# Minibinder design review: PqqD from Clostridia

Target, coenzyme PQQ synthesis protein D (PqqD), possibly a single domain of it: MKYTILPGIVRTEVCGETMLVACGSARGKAPYARMLNETAAFLWKQLELGRDEAAIIAALTEEYGIDEQTARAAYSSFAQKLKESGYLLEE

Starting binder, 93 residues: SDEEKKKILKKYIEKLLISSIKDMLKLKKNNNKKGNKKSIKRFVSLLVELYDEIIAKRSNEEFQEELKKLLKKLPESEKKEFVKLLKKYFGEI

Modelled complex:
Amino acid sequence: MKYTILPGIVRTEVCGETMLVACGSARGKAPYARMLNETAAFLWKQLELGRDEAAIIAALTEEYGIDEQTARAAYSSFAQKLKESGYLLEE
Amino acid sequence: SDEEKKKILKKYIEKLLISSIKDMLKLKKNNNKKGNKKSIKRFVSLLVELYDEIIAKRSNEEFQEELKKLLKKLPESEKKEFVKLLKKYFGEI
Repeated sequence: MKYTILPGIVRTEVCGETMLVACGSARGKAPYARMLNETAAFLWKQLELGRDEAAIIAALTEEYGIDEQTARAAYSSFAQKLKESGYLLEE
Repeated sequence: SDEEKKKILKKYIEKLLISSIKDMLKLKKNNNKKGNKKSIKRFVSLLVELYDEIIAKRSNEEFQEELKKLLKKLPESEKKEFVKLLKKYFGEI
């Protein structure tokens, strides 16, 4: 399963917090803005790099020292929430 | 010149962006929820305008750095309250 970022979504840092903003073509397709916690911001950056599921899971295990099963659950939860909100497109 | 006009416009947008944050905090203190919603939407609109002004000539990394410098001018207490409002109105994932 591979997800891509909706065109026009901009990631920005506001006062040390990560915020997604719907710009350009994303206006009207996704909510105005959404805050991301630290783990969600890390995962969003992996998607910006164009990484697939296997690579993202590997990045999680390396960054946080967690096992693969825990990383898969974290990524699945993140992806489901952002797809449901309109920020991610499923290929 | 066009460069001078764009520099003036950028500074004006930056002033409005800071003002929108200050207005938002004032409206929160006065428990004005309707005004707060309007002010938060204005902040996002101004942020998009600033992004467009910067990215037209520069990179996303330069936009992030300019925004960081601009917001650094706010007292830490105002930054914390502003973040709380952003999370309240936009949600956090």

The site is mostly the target's strands and adjoining loops, from V10 to N37. In the starting binder, helix 2 meets target V10, C23 and Y32, helix 3 meets R11 to C15, and helix 4 crosses V14, E17, M19 and M35. The binder's C-terminal tail makes backbone hydrogen bonds with target M35 and N37 and reaches K81 and L82 on a target helix.

Every structure and effect described here is computed, and none is measured. Each variant is built on the running best and compared with it. Changed positions always belong to the binder.

## L to A at position 47, E to H at position 92

This variant is predicted to bind the target far worse and is dropped. Binder L47, in helix 2, grazes target T12, M19 and V21, while E92 in the tail rests on M35, L36 and N37 despite the like charge of target E17. The new complex cannot be placed reliably, so either change could be responsible.

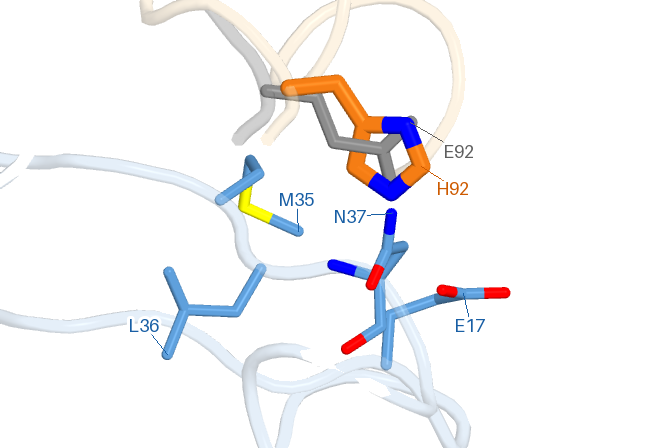
E to H at position 92 near target E17, M35, L36 and N37, with the old side chain gray, the new one orange and target residues blue. These views use one predicted model apiece and draw its polar contacts as dashes; the text goes by what most predictions agree on, which may be fewer bonds.

## Q to L at position 64, F to E at position 82, F to R at position 90

The predicted effect is strongly unfavorable, and the running best stands. Binder Q64 hydrogen-bonds to target T12 and the backbone of R11 and E13, which a leucine side chain cannot do. Binder F82 covers target V14 and C15, and F90 covers A33, so the other changes put charges against nonpolar surface. No dependable pose emerges, and all three are plausible causes.

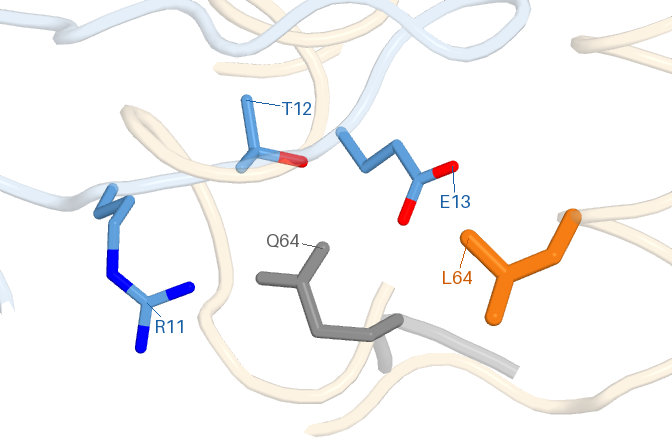
Q to L at position 64, overlaid on the earlier pose beside target R11, T12 and E13.

## K to D at position 33, G to N at position 91

The modeled complex suggests that binding hardly changes, and neither change is kept. Binder position 33 has no lasting target contact with either charge. In the tail, N91 trades glycine's backbone hydrogen bond with target M35 for one to R34, while binder F90 loses its own bond to R34. These shifts may roughly cancel.

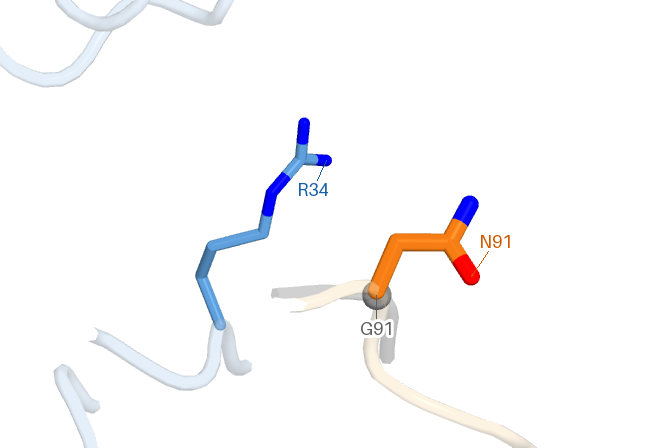
G to N at position 91, beside target R34.

## D to E at position 52, K to Q at position 79

For predicted binding, this pair is beneficial, and it becomes the running best. Binder D52 in helix 2 has no steady contact, whereas the longer glutamate just reaches target G24. In helix 4, Q79 lies against target C15 as lysine does. Such small differences do not explain the gain.

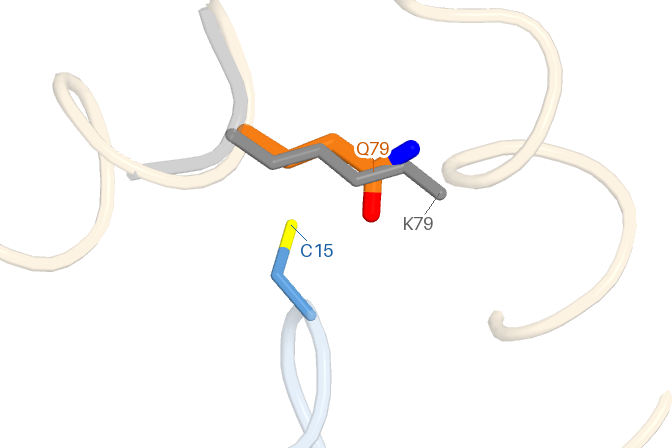
K to Q at position 79, beside target C15.

## S to I at position 45, V to T at position 83

Once these changes are introduced, the modeled interaction weakens sharply, so the variant is set aside. Binder S45 in helix 2 makes no regular target contact, and V83 in helix 4 leans on target E17. The variant has no trustworthy pose, and the old contacts offer no clear reason.

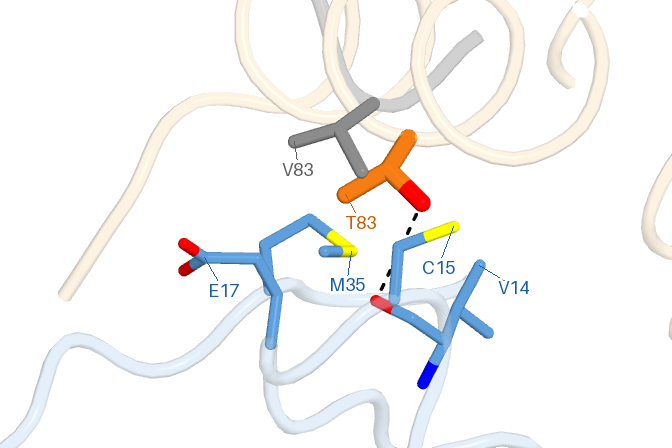
V to T at position 83, with target V14, C15, E17 and M35.

## V to T at position 83, I to V at position 93

This variant is predicted to bind better, and both changes carry forward. Binder T83 still meets target E17, so threonine alone is unlikely to explain the previous variant's loss. At the terminus, V93 keeps the backbone bonds to target M35 and N37 and the contacts with R34 and K81, and touches L36 in place of L82. The smaller side chain may seat more easily, though its contribution is not isolated.

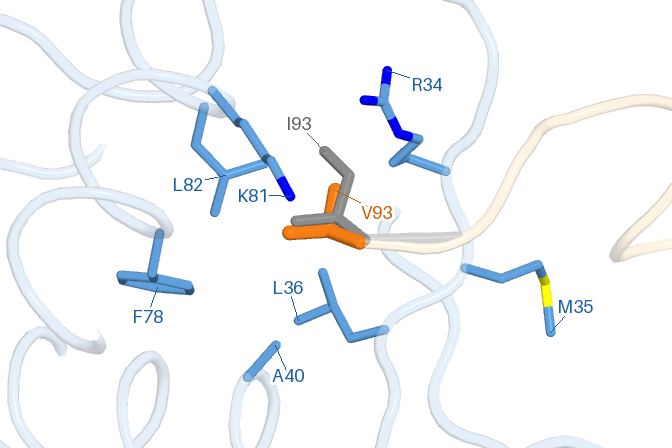
I to V at position 93, among target R34, M35, L36, A40, F78, K81 and L82.

## E to K at position 4, K to A at position 6, F to L at position 90

The computed effect is favorable, giving a new running best. The helix 1 positions stay clear of the target. Near the end of helix 4, F90 contacts target M19 and A33, while L90 contacts A33 and M35 and makes a backbone hydrogen bond to R34. Flexible leucine may fit this strand better, but indirect effects from helix 1 cannot be excluded.

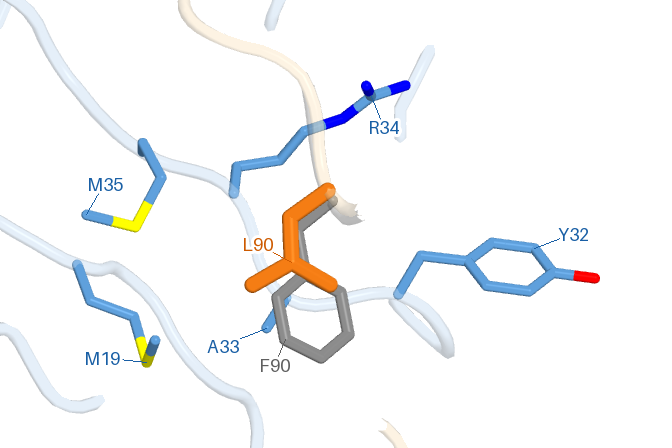
F to L at position 90, with target M19, Y32, A33, R34 and M35.

## L to H at position 86, E to D at position 92

Modeling suggests much looser binding, with no reliable pose, and the pair is discarded. Binder L86 sits on target V14, M19 and M35, a greasy patch likely to disfavor polar histidine. Aspartate keeps the charge of binder E92 but has less reach along target M35 to N37. Either could matter.

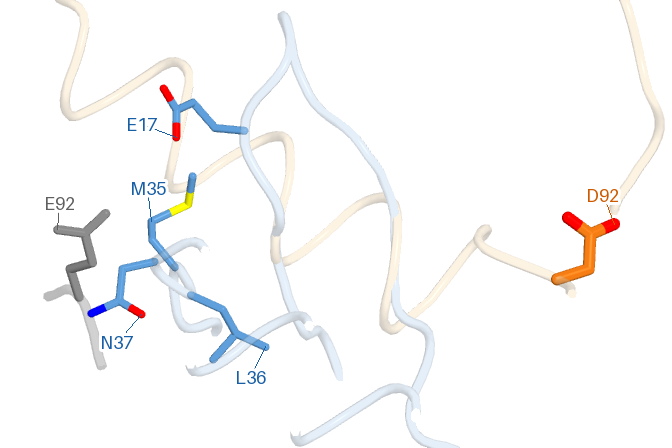
E to D at position 92, overlaid on the earlier pose near target E17, M35, L36 and N37.

## F to L at position 63, G to E at position 91

These changes are highly detrimental to predicted binding and are not kept. Helix 3 loses the light touch of binder F63 on target T12. Binder E91 keeps the backbone bond to target M35 and adds a salt bridge to R34, but L90 loses its bond to R34 and K87 leaves M35. The contacts do not account for so large a drop, but they show that a new salt bridge guarantees nothing.

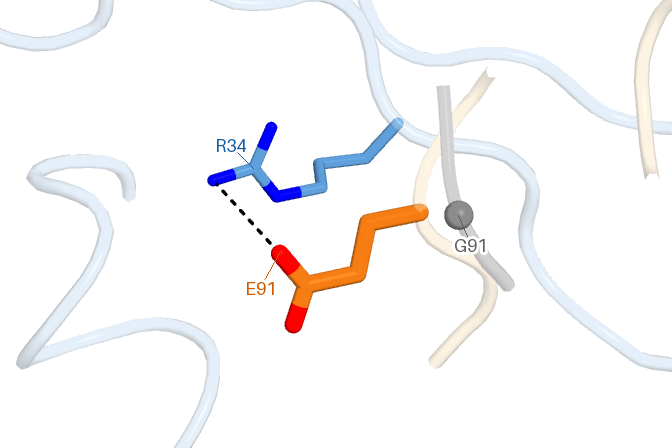
G to E at position 91, beside target R34.

## Y to I at position 51, L to P at position 90

With this pair, the predicted interaction weakens greatly, and the running best is unchanged. Binder I51 covers target V10 and C23 as tyrosine does. P90, however, loses leucine's contacts with target A33, R34 and M35, and binder E92 slips off M35 and L36. Proline is the likelier cause, since it may distort the end of helix 4 and displace the tail.

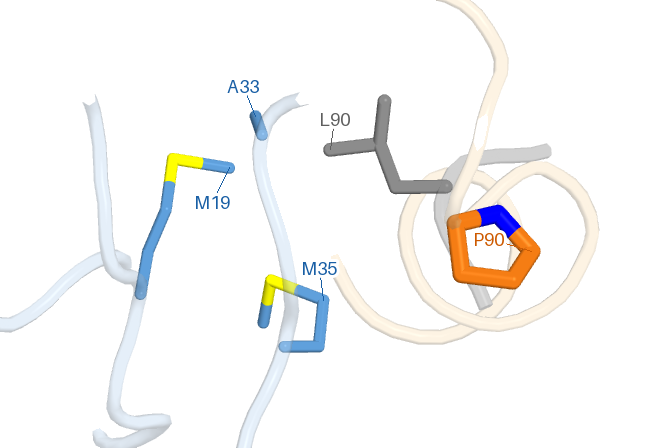
L to P at position 90, with target M19, A33 and M35.

## L to I at position 67, L to V at position 90

This variant is expected to bind far worse and is dropped. In helix 3, I67 still skims target T12 and E13 but no longer V14. Binder V90 touches target A33, R34 and M35 without the backbone bond, and K87 loses M35. Both replacements are beta-branched and suit helices less well than leucine, which may contribute.

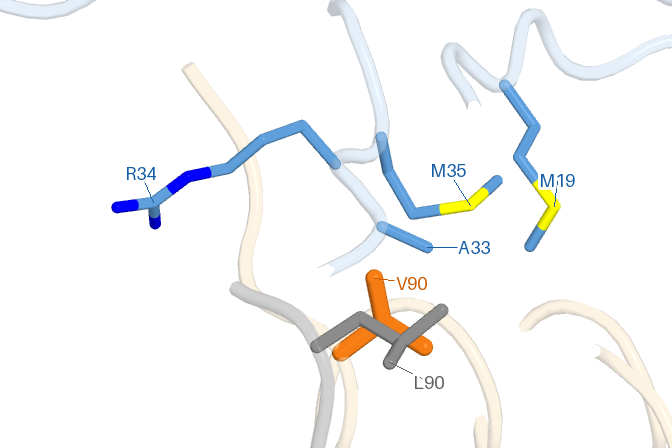
L to V at position 90, with target M19, A33, R34 and M35.

## Q to F at position 79, E to R at position 92

The predicted effect is very unfavorable, and neither change survives. Phenylalanine adds bulk where binder Q79 meets target C15. Arginine at 92 might seem a good partner for target E17, yet the variant has no credible pose. Either residue could be the obstacle.

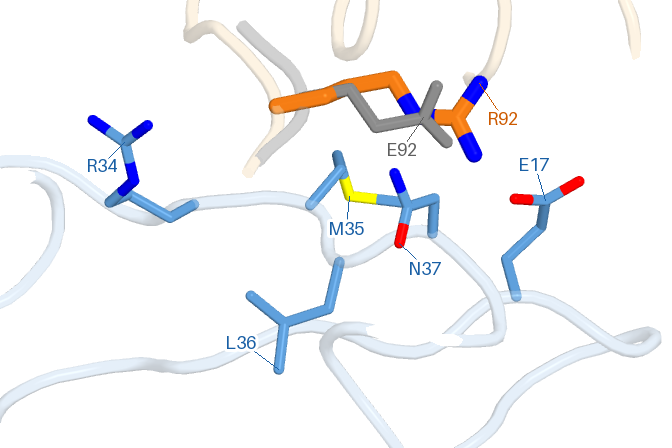
E to R at position 92, near target E17, R34, M35, L36 and N37.

## F to D at position 82, V to L at position 93

The model suggests that binding loosens drastically, so the running best stays. Aspartate replaces the binder ring covering target V14 and C15 with a charge. Leucine reshapes the terminal side chain that nestles among target L36, A40, K81 and L82. With no reliable pose the cause is uncertain, though both variants with an acid at binder position 82 fare badly.

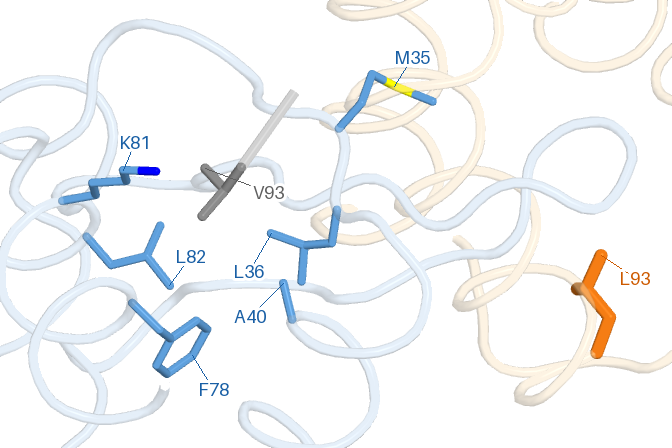
V to L at position 93, overlaid on the earlier pose among target M35, L36, A40, F78, K81 and L82.

## V to A at position 48, R to K at position 58

The pair is beneficial for modeled binding and becomes the running best. Binder V48 presses on target C23, whereas A48 only brushes V21, C23 and R27. Position 58, in a binder loop, stays out of contact. Less bulk may let helix 2 settle more comfortably, although the two changes are not tested apart.

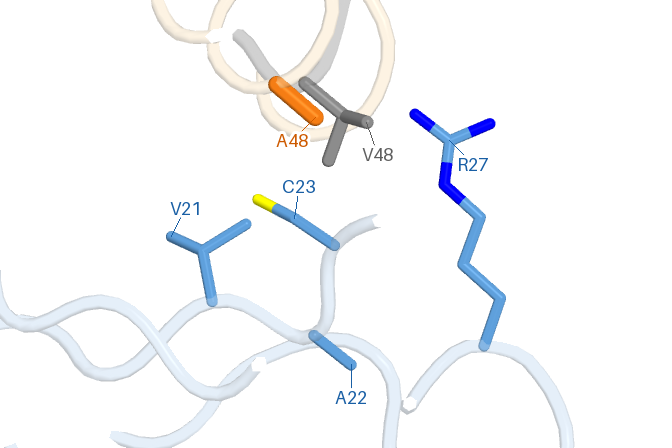
V to A at position 48, facing target V21, A22, C23 and R27.

## L to Q at position 47, K to N at position 87

After these changes the computed interaction weakens markedly, and they are discarded. Binder Q47 gains a hydrogen bond to target T12 but gives up light contacts with V14, M19 and V21. N87 still touches target M35 but loses the salt bridge to E17, and binder E52 loses its bridge to target R27. The new hydrogen bond probably cannot repay those losses.

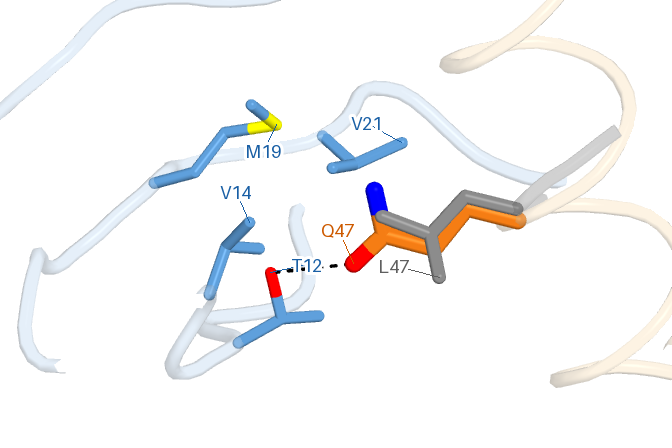
L to Q at position 47, with target T12, V14, M19 and V21.

## V to A at position 44, E to V at position 92

This variant is predicted to bind much worse and is not kept. Binder V44 in helix 2 sits against target V21, Y32 and A33, while alanine loses Y32 and only grazes the others. Binder V92 escapes the like charge of target E17 but loses L36 and scarcely reaches M35 and N37. Thinner packing at both places is a plausible cause.

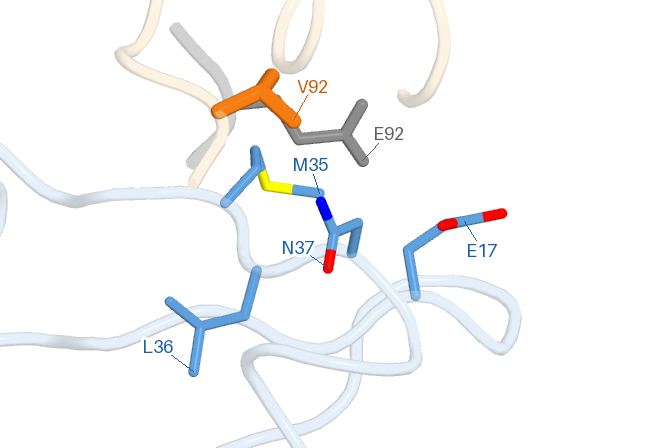
E to V at position 92, near target E17, M35, L36 and N37.

## E to W at position 49, Y to H at position 51

The predicted effect is about neutral, and the running best stands. Binder position 49 makes no steady contact, even as tryptophan. H51 rests on target V10 as tyrosine does, so this contact appears not to require tyrosine.

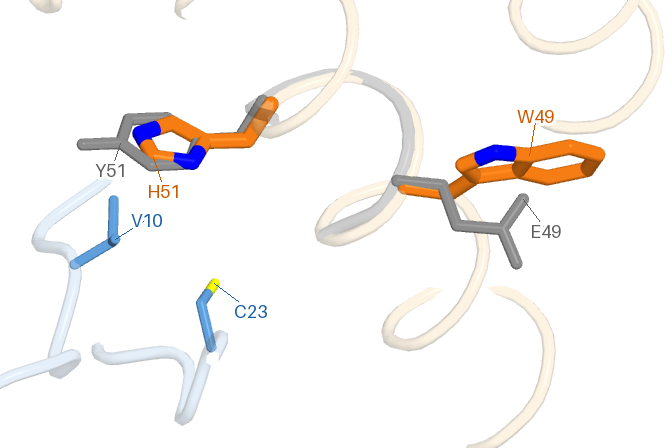
Y to H at position 51 and E to W at position 49, with target V10 and C23.

## K to I at position 41, S to I at position 45, K to D at position 68

The modeled complex suggests essentially unchanged binding, and the changes are not adopted. Binder I41 keeps lysine's contact with target Y32, I45 adds to it, and D68 comes just within reach of E13. Lost hydrogen bonds from binder Q64 to target R11 and from L90 to R34 may offset the added packing. Isoleucine at 45 is tolerated here, so its earlier poor showing seems to depend on context.

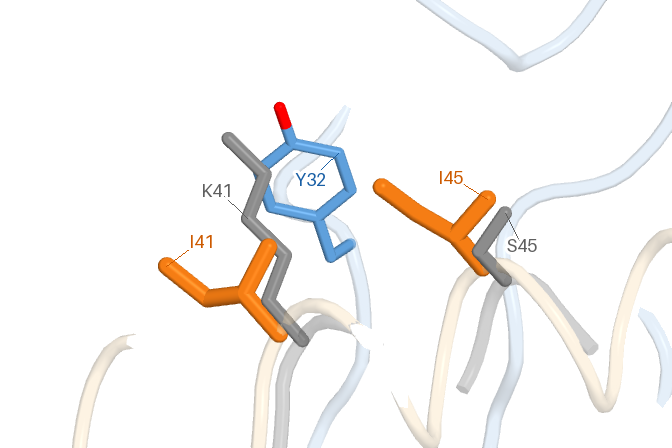
K to I at position 41 and S to I at position 45, beside target Y32.

## E to Y at position 52, Q to M at position 64

For predicted binding, this pair is severely detrimental, and it is dropped. Tyrosine cannot form binder E52's salt bridge with target R27, and methionine lacks the amide with which Q64 bonds to the backbone of target R11 and E13. No dependable pose remains, and either loss could be the cause.

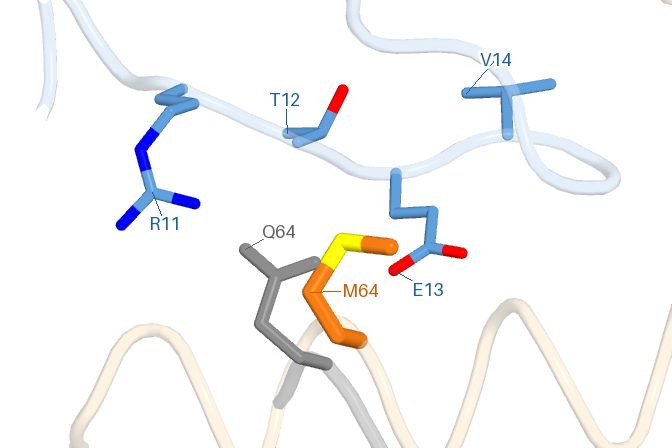
Q to M at position 64, overlaid on the earlier pose beside target R11, T12, E13 and V14.

## The final design

The best design overall is the variant that introduces A48 and K58, and it also carries K4, A6, E52, Q79, T83, L90 and V93. It is predicted to bind far better than the start, with a confidently modeled interface.

Final binder: SDEKKAKILKKYIEKLLISSIKDMLKLKKNNNKKGNKKSIKRFVSLLAELYEEIIAKKSNEEFQEELKKLLKKLPESEQKEFTKLLKKYLGEV

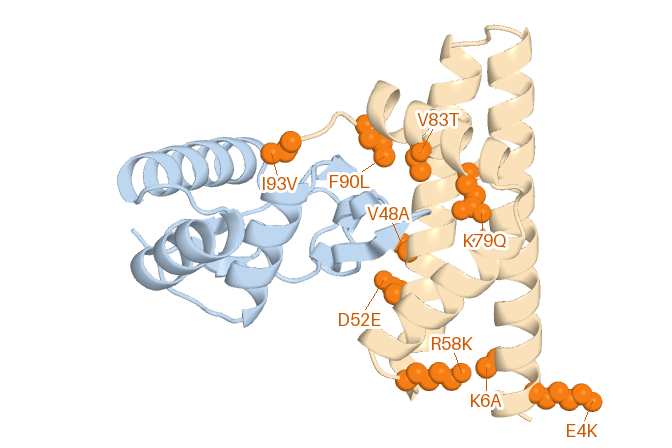
The final complex, with the target pale blue, the binder pale orange and side chains that differ from the start as orange spheres.

## What this target wants

Because every variant combines changes, these preferences are inferences. The predictions favor nonpolar cover for the target's strands: binder V44 on target V21, Y32 and A33, L71 and F82 on V14, L86 on M19 and M35, and L90 on Y32, A33 and M35. Leucine at binder position 47 and a small side chain at 48 also appear to suit this surface.

They favor specific polar partners around that patch: binder Q64 for the backbone of target R11 and E13, K87 for E17, and E52 for R27. The tail does best as G91, E92 and V93, bonded to the backbone of target M35 and N37, with valine reaching target L36, K81 and L82. Glutamate at 92 is worth keeping despite the nearby like charge, since every variant replacing it scores far worse.

The predictions argue against charged or polar residues at binder positions 47, 82 and 86, nonpolar replacements at 64, and proline, valine or arginine at 90. Binder positions 33, 41, 49, 51 and 68 appear more forgiving, although the changes tried there bring no predicted gain.